An arginine on one strand of the target, flanked in the binding site by valine and isoleucine, places a positive charge beside a hydrophobic patch. The target is small ribosomal subunit protein uS17 from Syntrophobacter fumaroxidans, and the binder is an antibody Fv. All structures and binding effects here are computed; none is measured.

Target: MEEQKSGRKTRVGRVLSNKMDKTVVVVVERLIHHPQYHKFIRRQNKFKAHDAQNACRVGDRVIIEESRPISKDKRWVVVQVLDKAVI

Starting design: VH: EVQLVQSGAEVKKPGSSVKVSCKASGYTSKYYAMHWVRQAPGQGLEWIGEIIAVIDETNYNQKFKDRATLTVDKSTSTAYMELSSLRSEDTAVYYCARNSYNLRTKTLFAIWGQGTLVTVSS VL: DIQMTQSPSSVSASVGDRVTITCKASQGIGYYLAWYQQKPGKSPKLLIYATGNLMSGVPSRFSDSGSGTDFTLTISSLQPEDFATYFCQQSMGNTFTFGGGTKVEIK

The two are predicted to dock like this:
């Protein structure tokens, strides 16, 4: 096993959807340098992340961390909610 | 129980830089955002910026974007705020603050450092 | 940036009084508002987060309400330890702004 443990990938994004049980969709926005125009452009990626406690709400800013696949399309876990709208 | 301990007071000349440290003591999680906030004498609170420690991602108040630099040394659990090109109006108490590590208490500024007085005078 | 306008700037009150402090956002912030107490020479202390959520150890005489742009902190019966400056703070988005503060002074 050449790859013992490497740093797991970590992303910060906002919860877009929490309609599935124990699963949220998190949107992560990145600024990508455009080499030809020497400008930054915004890109968005969506990630399915495990929310074991159903603690996330739409709009929450969260930290997600890469994990072993929990399902075919779910390879991320919510590890912290940074901001939360509650009630 | 987490405490944030900041470096001591500093006296600086205009045009110089200051680097304030903020070290977590006690149990802590790597999953946090450290915020920096200042308060000029007799005035309100002003947010400088944040650093999300685990990914080193920073967000700055536009007012400070050109002069402030936020960093984290993960090996020592210490956050730093550097402010360059100091002016007399930068005289303030500088605070670090972070979210609670409790997943159910999702608060931004639950834990505050004691503050660091930075005085800028000729 | 989202501007937070806090009023009044100060209030003079007696022990037992009901004190109301208001905070207005320049645009809608949902429920992403927190209240802090600060005593002279001390760091701010978080009282209420995300509207309606009292921190552990905060007395029940403290409450808040509001959504969108208009928010209120209420101290139902002022106690001697409540004389302090109070700040609101929005936590929507990647920028965080504070109100100008309300100093609650003994009459």
């Amino acid at each position: 096993m050449e790859e013992q443990k490497s740093g797991r990938k970590t992303r910060v994004g906002r919860v877009l959807s929490n309609k599935m049980d124990k699963t949220v969709v998190v949107v992560v926005e990145r600024l990508i340098h455009h080499p030809q125009y020497h400008k930054f452009i915004r890109r968005q990626n969506k990630f399915k992340a495990h929310d074991a406690q159903n603690a996330c709400r739409v709009g929450d800013r969260v930290i997600i961390e890469e994990s072993r696949p929990i399902s075919k399309d779910k390879r991320w876990v919510v590890v912290q909610v940074l901001d939360k709208a509650v009630i | 129980e987490v405490q944030l301990v900041q470096s001591g007071a500093e006296v600086k000349k205009p045009g110089s830089s200051v680097k304030v440290s903020c070290k977590a003591s006690g149990y802590t999680s790597k999953y946090y955002a450290m915020h920096w906030v200042r308060q000029a004498p007799g005035q309100g609170l002003e947010w400088i910026g944040e650093i999300i420690a685990v990914i080193d991602e920073t967000n700055y108040n536009q007012k400070f974007k050109d002069r402030a630099t936020l960093t984290v040394d993960k090996s020592t659990s210490t956050a730093y705020m550097e402010l360059s090109s100091l002016r007399s109006e930068d005289t303030a108490v500088y605070y670090c603050a972070r979210n609670s590590y409790n997943l159910r208490t999702k608060t931004l500024f639950a834990i505050w450092g004691q503050g660091t007085l930075v005085t800028v005078s000729s | 940036d989202i501007q937070m306008t806090q009023s009044p700037s100060s209030v003079s009150a007696s022990v037992g009084d009901r004190v109301t402090i208001t905070c207005k956002a320049s645009q809608g912030i949902g429920y992403y508002l927190a209240w802090y107490q600060q005593k002279p020479g001390k760091s701010p202390k978080l009282l209420i987060y995300a509207t309606g959520n009292l921190m552990s150890g905060v007395p029940s005489r403290f409450s808040d309400s509001g959504s969108g742009t208009d928010f209120t902190l209420t101290i139902s019966s002022l106690q001697p330890e409540d004389f302090a400056t109070y700040f609101c703070q929005q936590s929507m988005g990647n920028t965080f702004t504070f109100g100008g503060g309300t100093k609650v002074e003994i009459k």

Binder residues are marked HC (heavy chain) or LC (light chain), numbered sequentially along each chain; unmarked residues are the target's.

That arginine, Arg61, starts in a salt bridge with HC Glu50. HC Ile52, HC Val54 and HC Ile55 together cover Thr10, Val12 and Ile63. HC Tyr31 lies across Ile63, Val79 and Gln80 and hydrogen-bonds to Glu65. In CDR-H3, HC Leu103 meets Gln80, HC Lys106 reaches Val81 and the Ala55 backbone, and HC Leu108 meets Asp83. LC Tyr32 rests against Lys84 and Ala85.

Trial 1 concerns HC Ser29Phe, HC Arg104Pro and LC Phe96Tyr: predicted binding holds. LC Tyr96, despite its new hydroxyl, still only grazes Arg61 and Asp83. The pose shifts, adding hydrogen bonds to Gln80, Leu82 and Lys84 but costing HC Tyr31 and HC Ile55 some packing, perhaps an even exchange. The starting design remains the baseline.

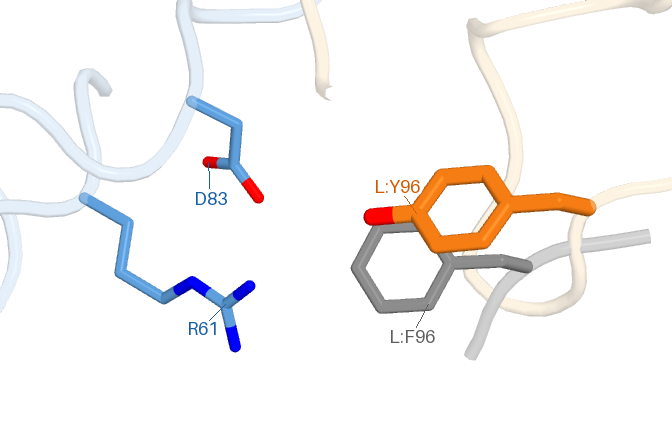
LC Phe96Tyr near Arg61 and Asp83, with the old side chain gray, the new one orange and target residues blue. Here and below, any dashes link polar atoms that lie close in one sampled model; only those that persist from model to model count as bonds in the text.

Trial 2 combines HC Tyr31Leu, HC Ala33Trp, HC Ile55Gln and LC Tyr32His. Expected effect on affinity: detrimental. No reliable pose emerges, so we reason from the old contacts. Leucine cannot reproduce the tyrosine's hydrogen bond to Glu65, and glutamine is a more polar partner for Val12, but neither can be singled out.

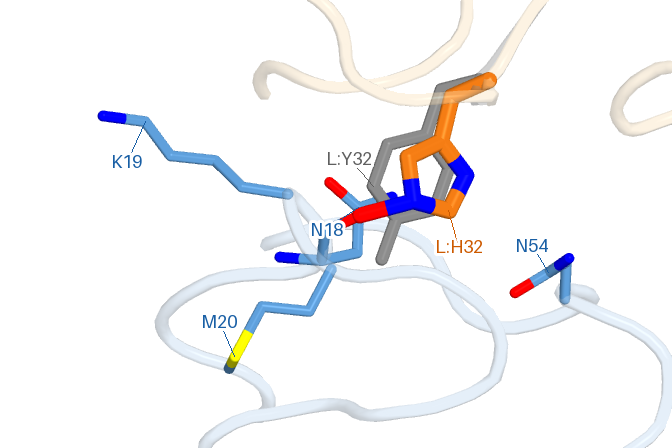
LC Tyr32His with Asn18, Lys19, Met20 and Asn54, the old binder laid onto the new pose.

In trial 3, the variant with HC Ile55Tyr, HC Leu103Ser and LC Asn53Met is predicted to bind less strongly than the baseline. Its placement is uncertain. A bulky ring may fit Thr10 and Val12 less well than isoleucine, and serine offers little of the surface that leucine sets against Gln80.

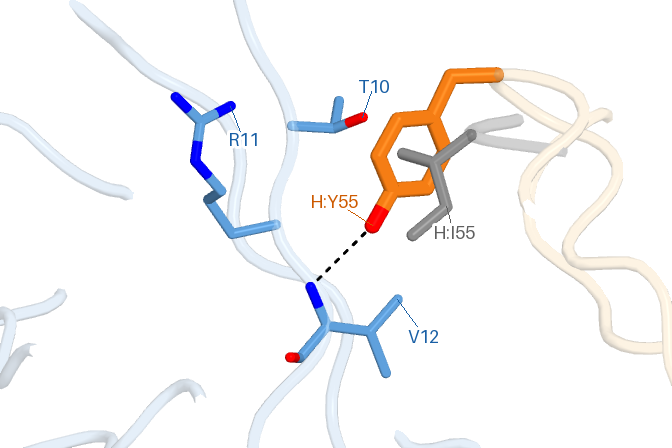
HC Ile55Tyr with Thr10, Arg11 and Val12.

Trial 4 examines HC Tyr101Leu, HC Thr107Met, LC Gly93Glu and LC Asn94Asp: modelled binding worsens. The original residues at most brush Gln80, Leu82 and Arg14. Acidic groups near an arginine might seem attractive, but the new pose is unreliable, and the contacts do not explain the loss.

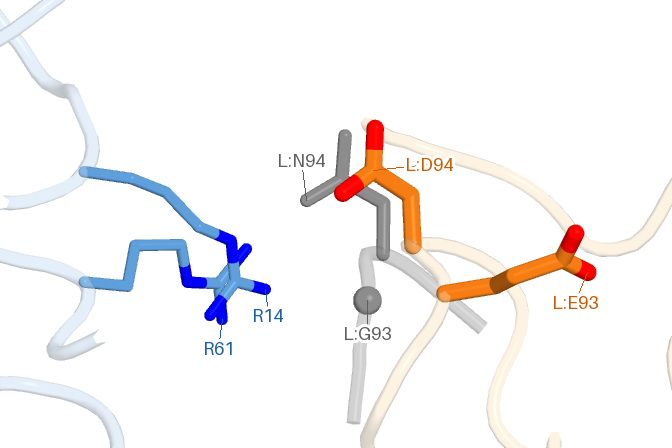
LC Asn94Asp and LC Gly93Glu with Arg14 and Arg61.

Trial 5 brings HC Ile52Tyr, HC Leu108Tyr and LC Tyr32Arg. Computed effect on affinity: detrimental. Rings replace the aliphatic groups against Val12 and Asp83, and a positive charge replaces the ring beside Lys84. Crowding or repulsion is plausible, though there is no dependable structure to check.

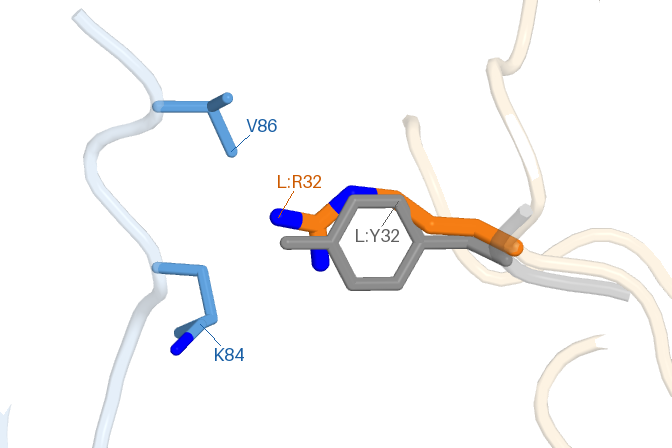
LC Tyr32Arg with Lys84 and Val86, the old binder superimposed on the new pose.

The trial 6 variant, HC Tyr31Val with HC Lys106Leu and LC Asn94Glu, is expected to bind more weakly than the baseline. Its pose is unresolved. Valine and leucine lack the polar side-chain groups that could bond to Glu65 and the Ala55 backbone, which may contribute.

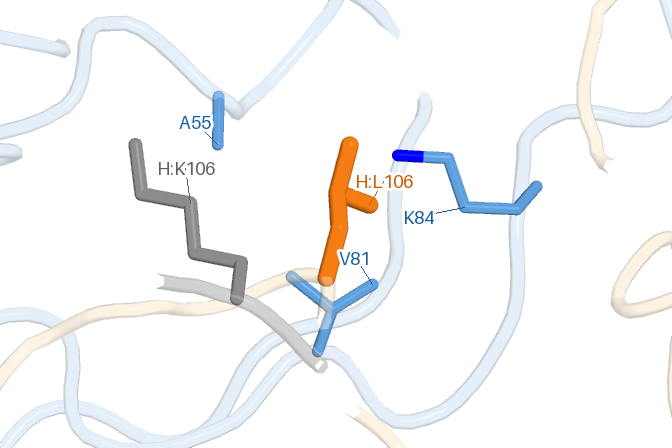
HC Lys106Leu with Ala55, Val81 and Lys84, the old binder overlaid on the new pose.

Trial 7 concerns HC Ile52Val, HC Lys106Tyr, LC Tyr32Glu and LC Ser91His: predicted binding holds. Valine preserves an aliphatic partner for Val12, and glutamate could suit Lys84, but the geometry is too uncertain to say. In this combination, at least, HC Lys106 appears replaceable.

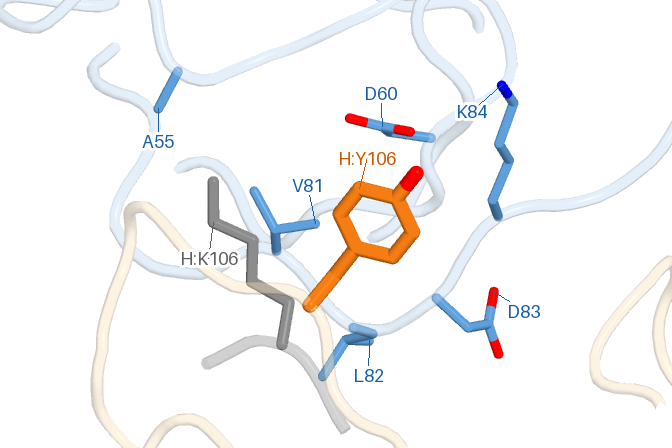
HC Lys106Tyr with Ala55, Asp60 and Val81 through Lys84.

Trial 8 combines HC Ile55Leu, HC Asn99Phe, HC Arg104Pro and LC Phe96Tyr. Predicted effect on affinity: strongly beneficial, and all four enter the baseline. Where phenylalanine only grazed the target, LC Tyr96 now hydrogen-bonds to Arg61 and Asp83, a role suited to a hydroxyl that both accepts and donates. HC Leu55 keeps Thr10 but releases Val12, HC Phe99 has no lasting contact, and HC Pro104 brushes Gln53.

The pose also shifts. HC Tyr101 settles against Val81 and Lys84 and bonds through its backbone to Gln80, while HC Leu103, HC Lys106 and HC Leu108 lose their earlier packing. Since trial 1 includes the same proline and tyrosine without benefit, any contribution from them probably depends on the accompanying mutations.

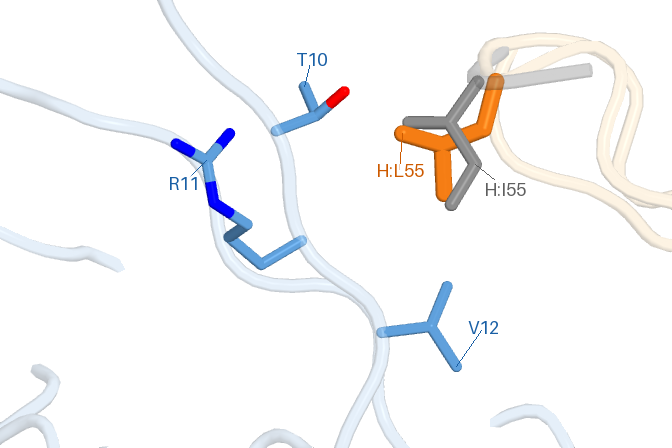
HC Ile55Leu with Thr10, Arg11 and Val12.

In trial 9, the variant with HC Leu55Asn, HC Tyr101Phe and LC Gly93Asp is predicted to bind about as strongly as the baseline. HC Phe101 keeps the tyrosine's contacts, suggesting that this hydroxyl is dispensable. Packing on Thr10 from HC 55 and the LC Gly93 backbone bond to Arg14 disappear, perhaps offset by a new bond from LC Asn94 to Arg61.

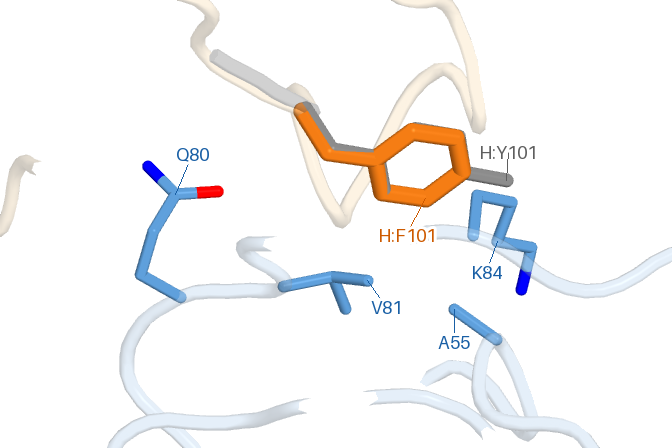
HC Tyr101Phe with Ala55, Gln80, Val81 and Lys84.

Trial 10 examines HC Ser100Glu, LC Leu33Gln and LC Asn94Tyr: modelled binding improves slightly, and this becomes the baseline. LC Tyr94 lies against Arg61, which asparagine only skimmed; aromatic rings pair well with arginine's flat, charged end. LC Tyr32 also engages Arg14, although LC Tyr96 loses its packing against Asp83. HC Glu100 stays marginal at Gln80 and LC Gln33 makes no steady contact, but indirect contributions remain possible.

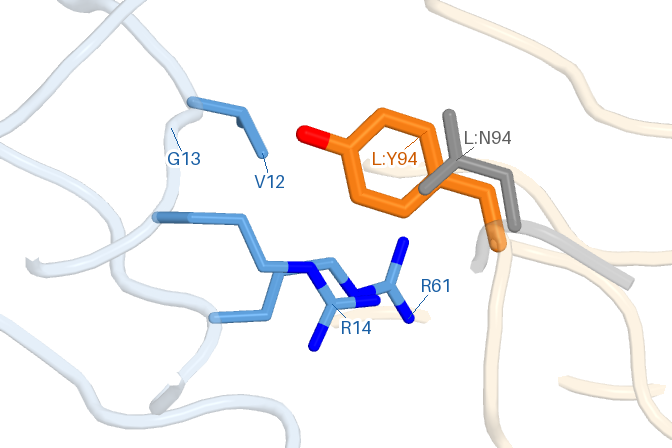
LC Asn94Tyr with Val12, Gly13, Arg14 and Arg61.

Trial 11 brings HC Leu55Ile, HC Glu100Leu, HC Tyr101Phe and HC Pro104Arg. Effect on affinity: none expected. HC Ile55 recovers Val12 and HC Arg104 leans on Gln53, while LC Tyr32 leaves Arg14. Two mutations from trial 8 are reversed here without net cost, suggesting that neither is essential.

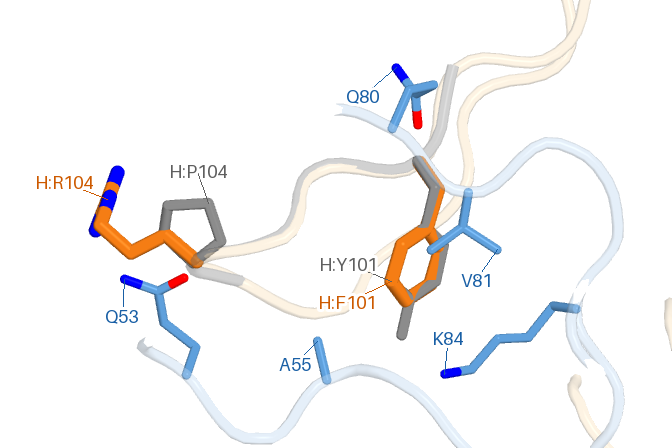
HC Tyr101Phe and HC Pro104Arg with Gln53, Ala55, Gln80, Val81 and Lys84.

The trial 12 variant, HC Phe109Arg with LC Gly52Asn and LC Met92Asn, is computed to bind about as well as the baseline. The first two positions stay off the target. LC Asn92 turns a glancing contact with Arg14 into a backbone hydrogen bond, and HC Lys30 forms a salt bridge with Glu65. Losing LC Tyr32 from Arg14 and LC Ala50 from Lys84 may cancel these gains.

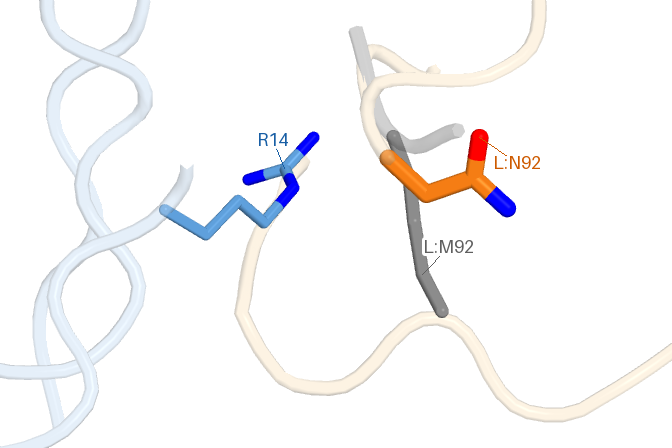
LC Met92Asn with Arg14.

Trial 13 concerns HC Leu55Ile, HC Pro104Lys, LC Ile29Val and LC Gly93Asp: predicted binding holds. Isoleucine again adds Val12 to its Thr10 contact without net benefit. HC Lys104 and LC Asp93 only skim Gln53 and Arg14, like their predecessors, and LC Val29 stays clear of the target, so the new charges appear to find no firm partner.

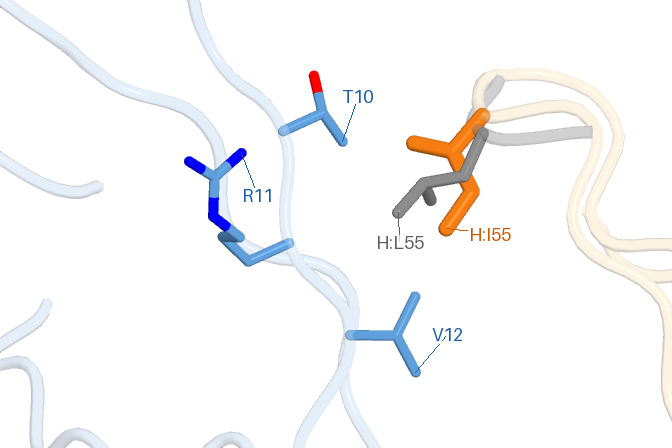
HC Leu55Ile with Thr10, Arg11 and Val12.

Trial 14 combines LC Thr51His, LC Leu54Lys and LC Met92Asn. Effect on affinity: none expected. The larger LC His51 reaches Val86, while the other two positions gain no contact. LC Tyr32 exchanges Arg14 for hydrogen bonding and packing with Asp60, possibly an arrangement of similar worth.

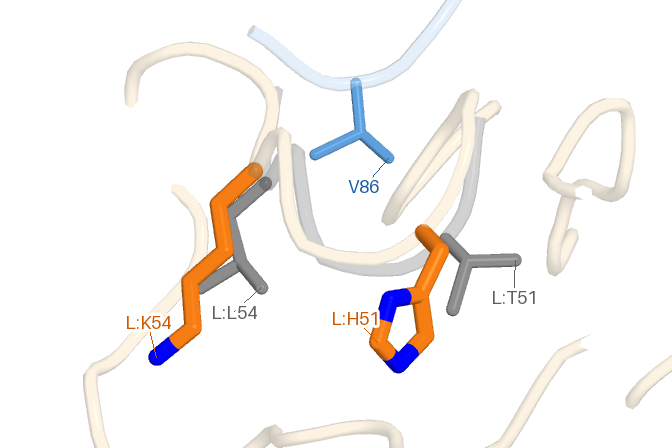
LC Thr51His and LC Leu54Lys with Val86.

In trial 15, the variant with HC Tyr101Phe, LC Gly52Asn and LC Met92Asn is predicted to bind much as the baseline does. Phenylalanine again preserves the contacts with Gln80, Val81 and Lys84. LC Tyr32 moves from Arg14 to the Asp60 backbone, and the LC Ser91 backbone takes up Arg14. HC Lys30 approaches the like-charged Lys5 with no evident net penalty.

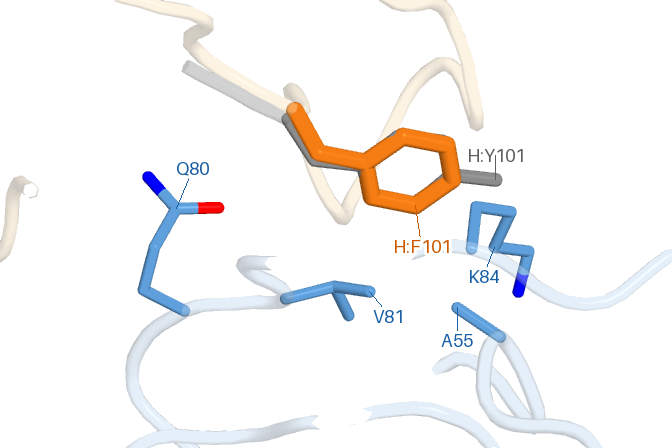
HC Tyr101Phe beside Ala55, Gln80, Val81 and Lys84.

Trial 16 examines HC Ser29Phe, LC Ile29Gly and LC Leu54Lys: modelled binding improves, and all three join the baseline. None of these positions holds a target contact before or after. Instead, LC Tyr31 takes over from LC Tyr32 at Arg14 and Gly59 and forms a backbone-to-backbone hydrogen bond with Val86. Glycine may let CDR-L1 rearrange in a way that isoleucine and valine do not. The other two mutations appear earlier in neutral combinations, which fits this inference without isolating the cause.

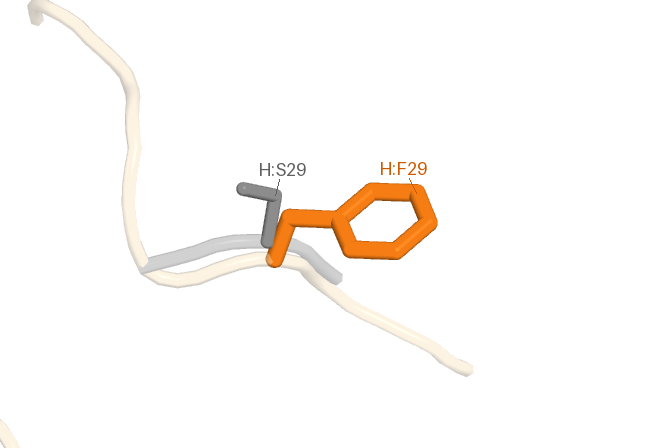
HC Ser29Phe, with no target residue near enough to draw.

Trial 17 brings HC Glu100Ile, HC Tyr101Phe, HC Ala110Gln and LC Gly93Asp. Computed effect on affinity: detrimental. HC Ile100 loses a faint contact with Gln80, HC Phe101 keeps its partners, and HC Gln110 has none. The backbone bonds from LC 93 to Arg14 and from HC Tyr31 to Gln80 disappear. Each is also lost in a neutral trial (9 and 11, respectively), so the contacts do not fully explain the decline.

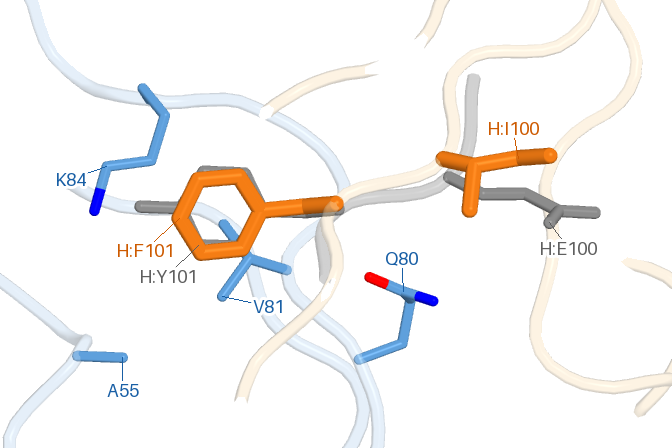
HC Tyr101Phe and HC Glu100Ile with Ala55, Gln80, Val81 and Lys84.

The best design is that of trial 16, which also carries the mutations of trials 8 and 10. It is predicted to bind far better than the start, with moderate confidence in the modelled interface.

Final design: VH: EVQLVQSGAEVKKPGSSVKVSCKASGYTFKYYAMHWVRQAPGQGLEWIGEIIAVLDETNYNQKFKDRATLTVDKSTSTAYMELSSLRSEDTAVYYCARFEYNLPTKTLFAIWGQGTLVTVSS VL: DIQMTQSPSSVSASVGDRVTITCKASQGGGYYQAWYQQKPGKSPKLLIYATGNKMSGVPSRFSDSGSGTDFTLTISSLQPEDFATYFCQQSMGYTYTFGGGTKVEIK

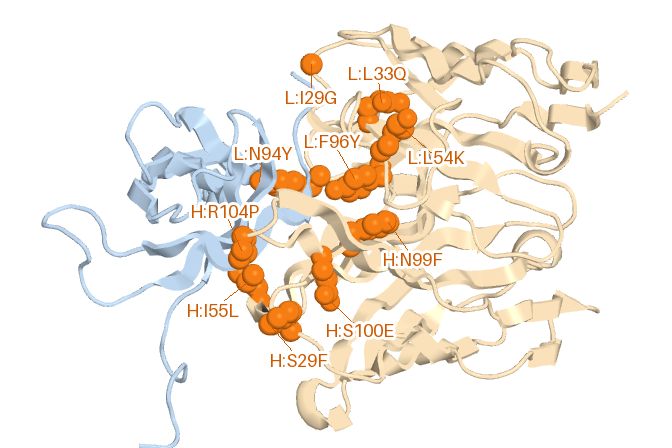
The final complex, with the target pale blue, the binder pale orange and side chains that differ from the start shown as orange spheres.

For this target, the predictions favor surrounding Arg61 with complementary chemistry: a carboxylate at HC 50, an aromatic ring at LC 94, and a tyrosine at LC 96 that also bonds to Asp83. They favor aliphatic residues at HC 52, HC 54 and HC 55 over Thr10 and Val12, although HC 55 accepts leucine, isoleucine and, in one combination, asparagine.

Elsewhere, the favored interface relies largely on rings. HC Tyr31 covers Ile63 and Val79 while bonding to Glu65, either tyrosine or phenylalanine at HC 101 lies against Val81 and Lys84, and LC Tyr31 meets Arg14 and Val86, possibly helped by glycine at LC 29.

The predictions discourage combinations that replace the ring at HC 31 or HC 101 with an aliphatic group, put tyrosine at HC 52 or HC 55, or place arginine at LC 32 near Lys84, though none of these changes is tested alone. An added contact often comes with a loss elsewhere, so judge each mutation by the whole interface it produces.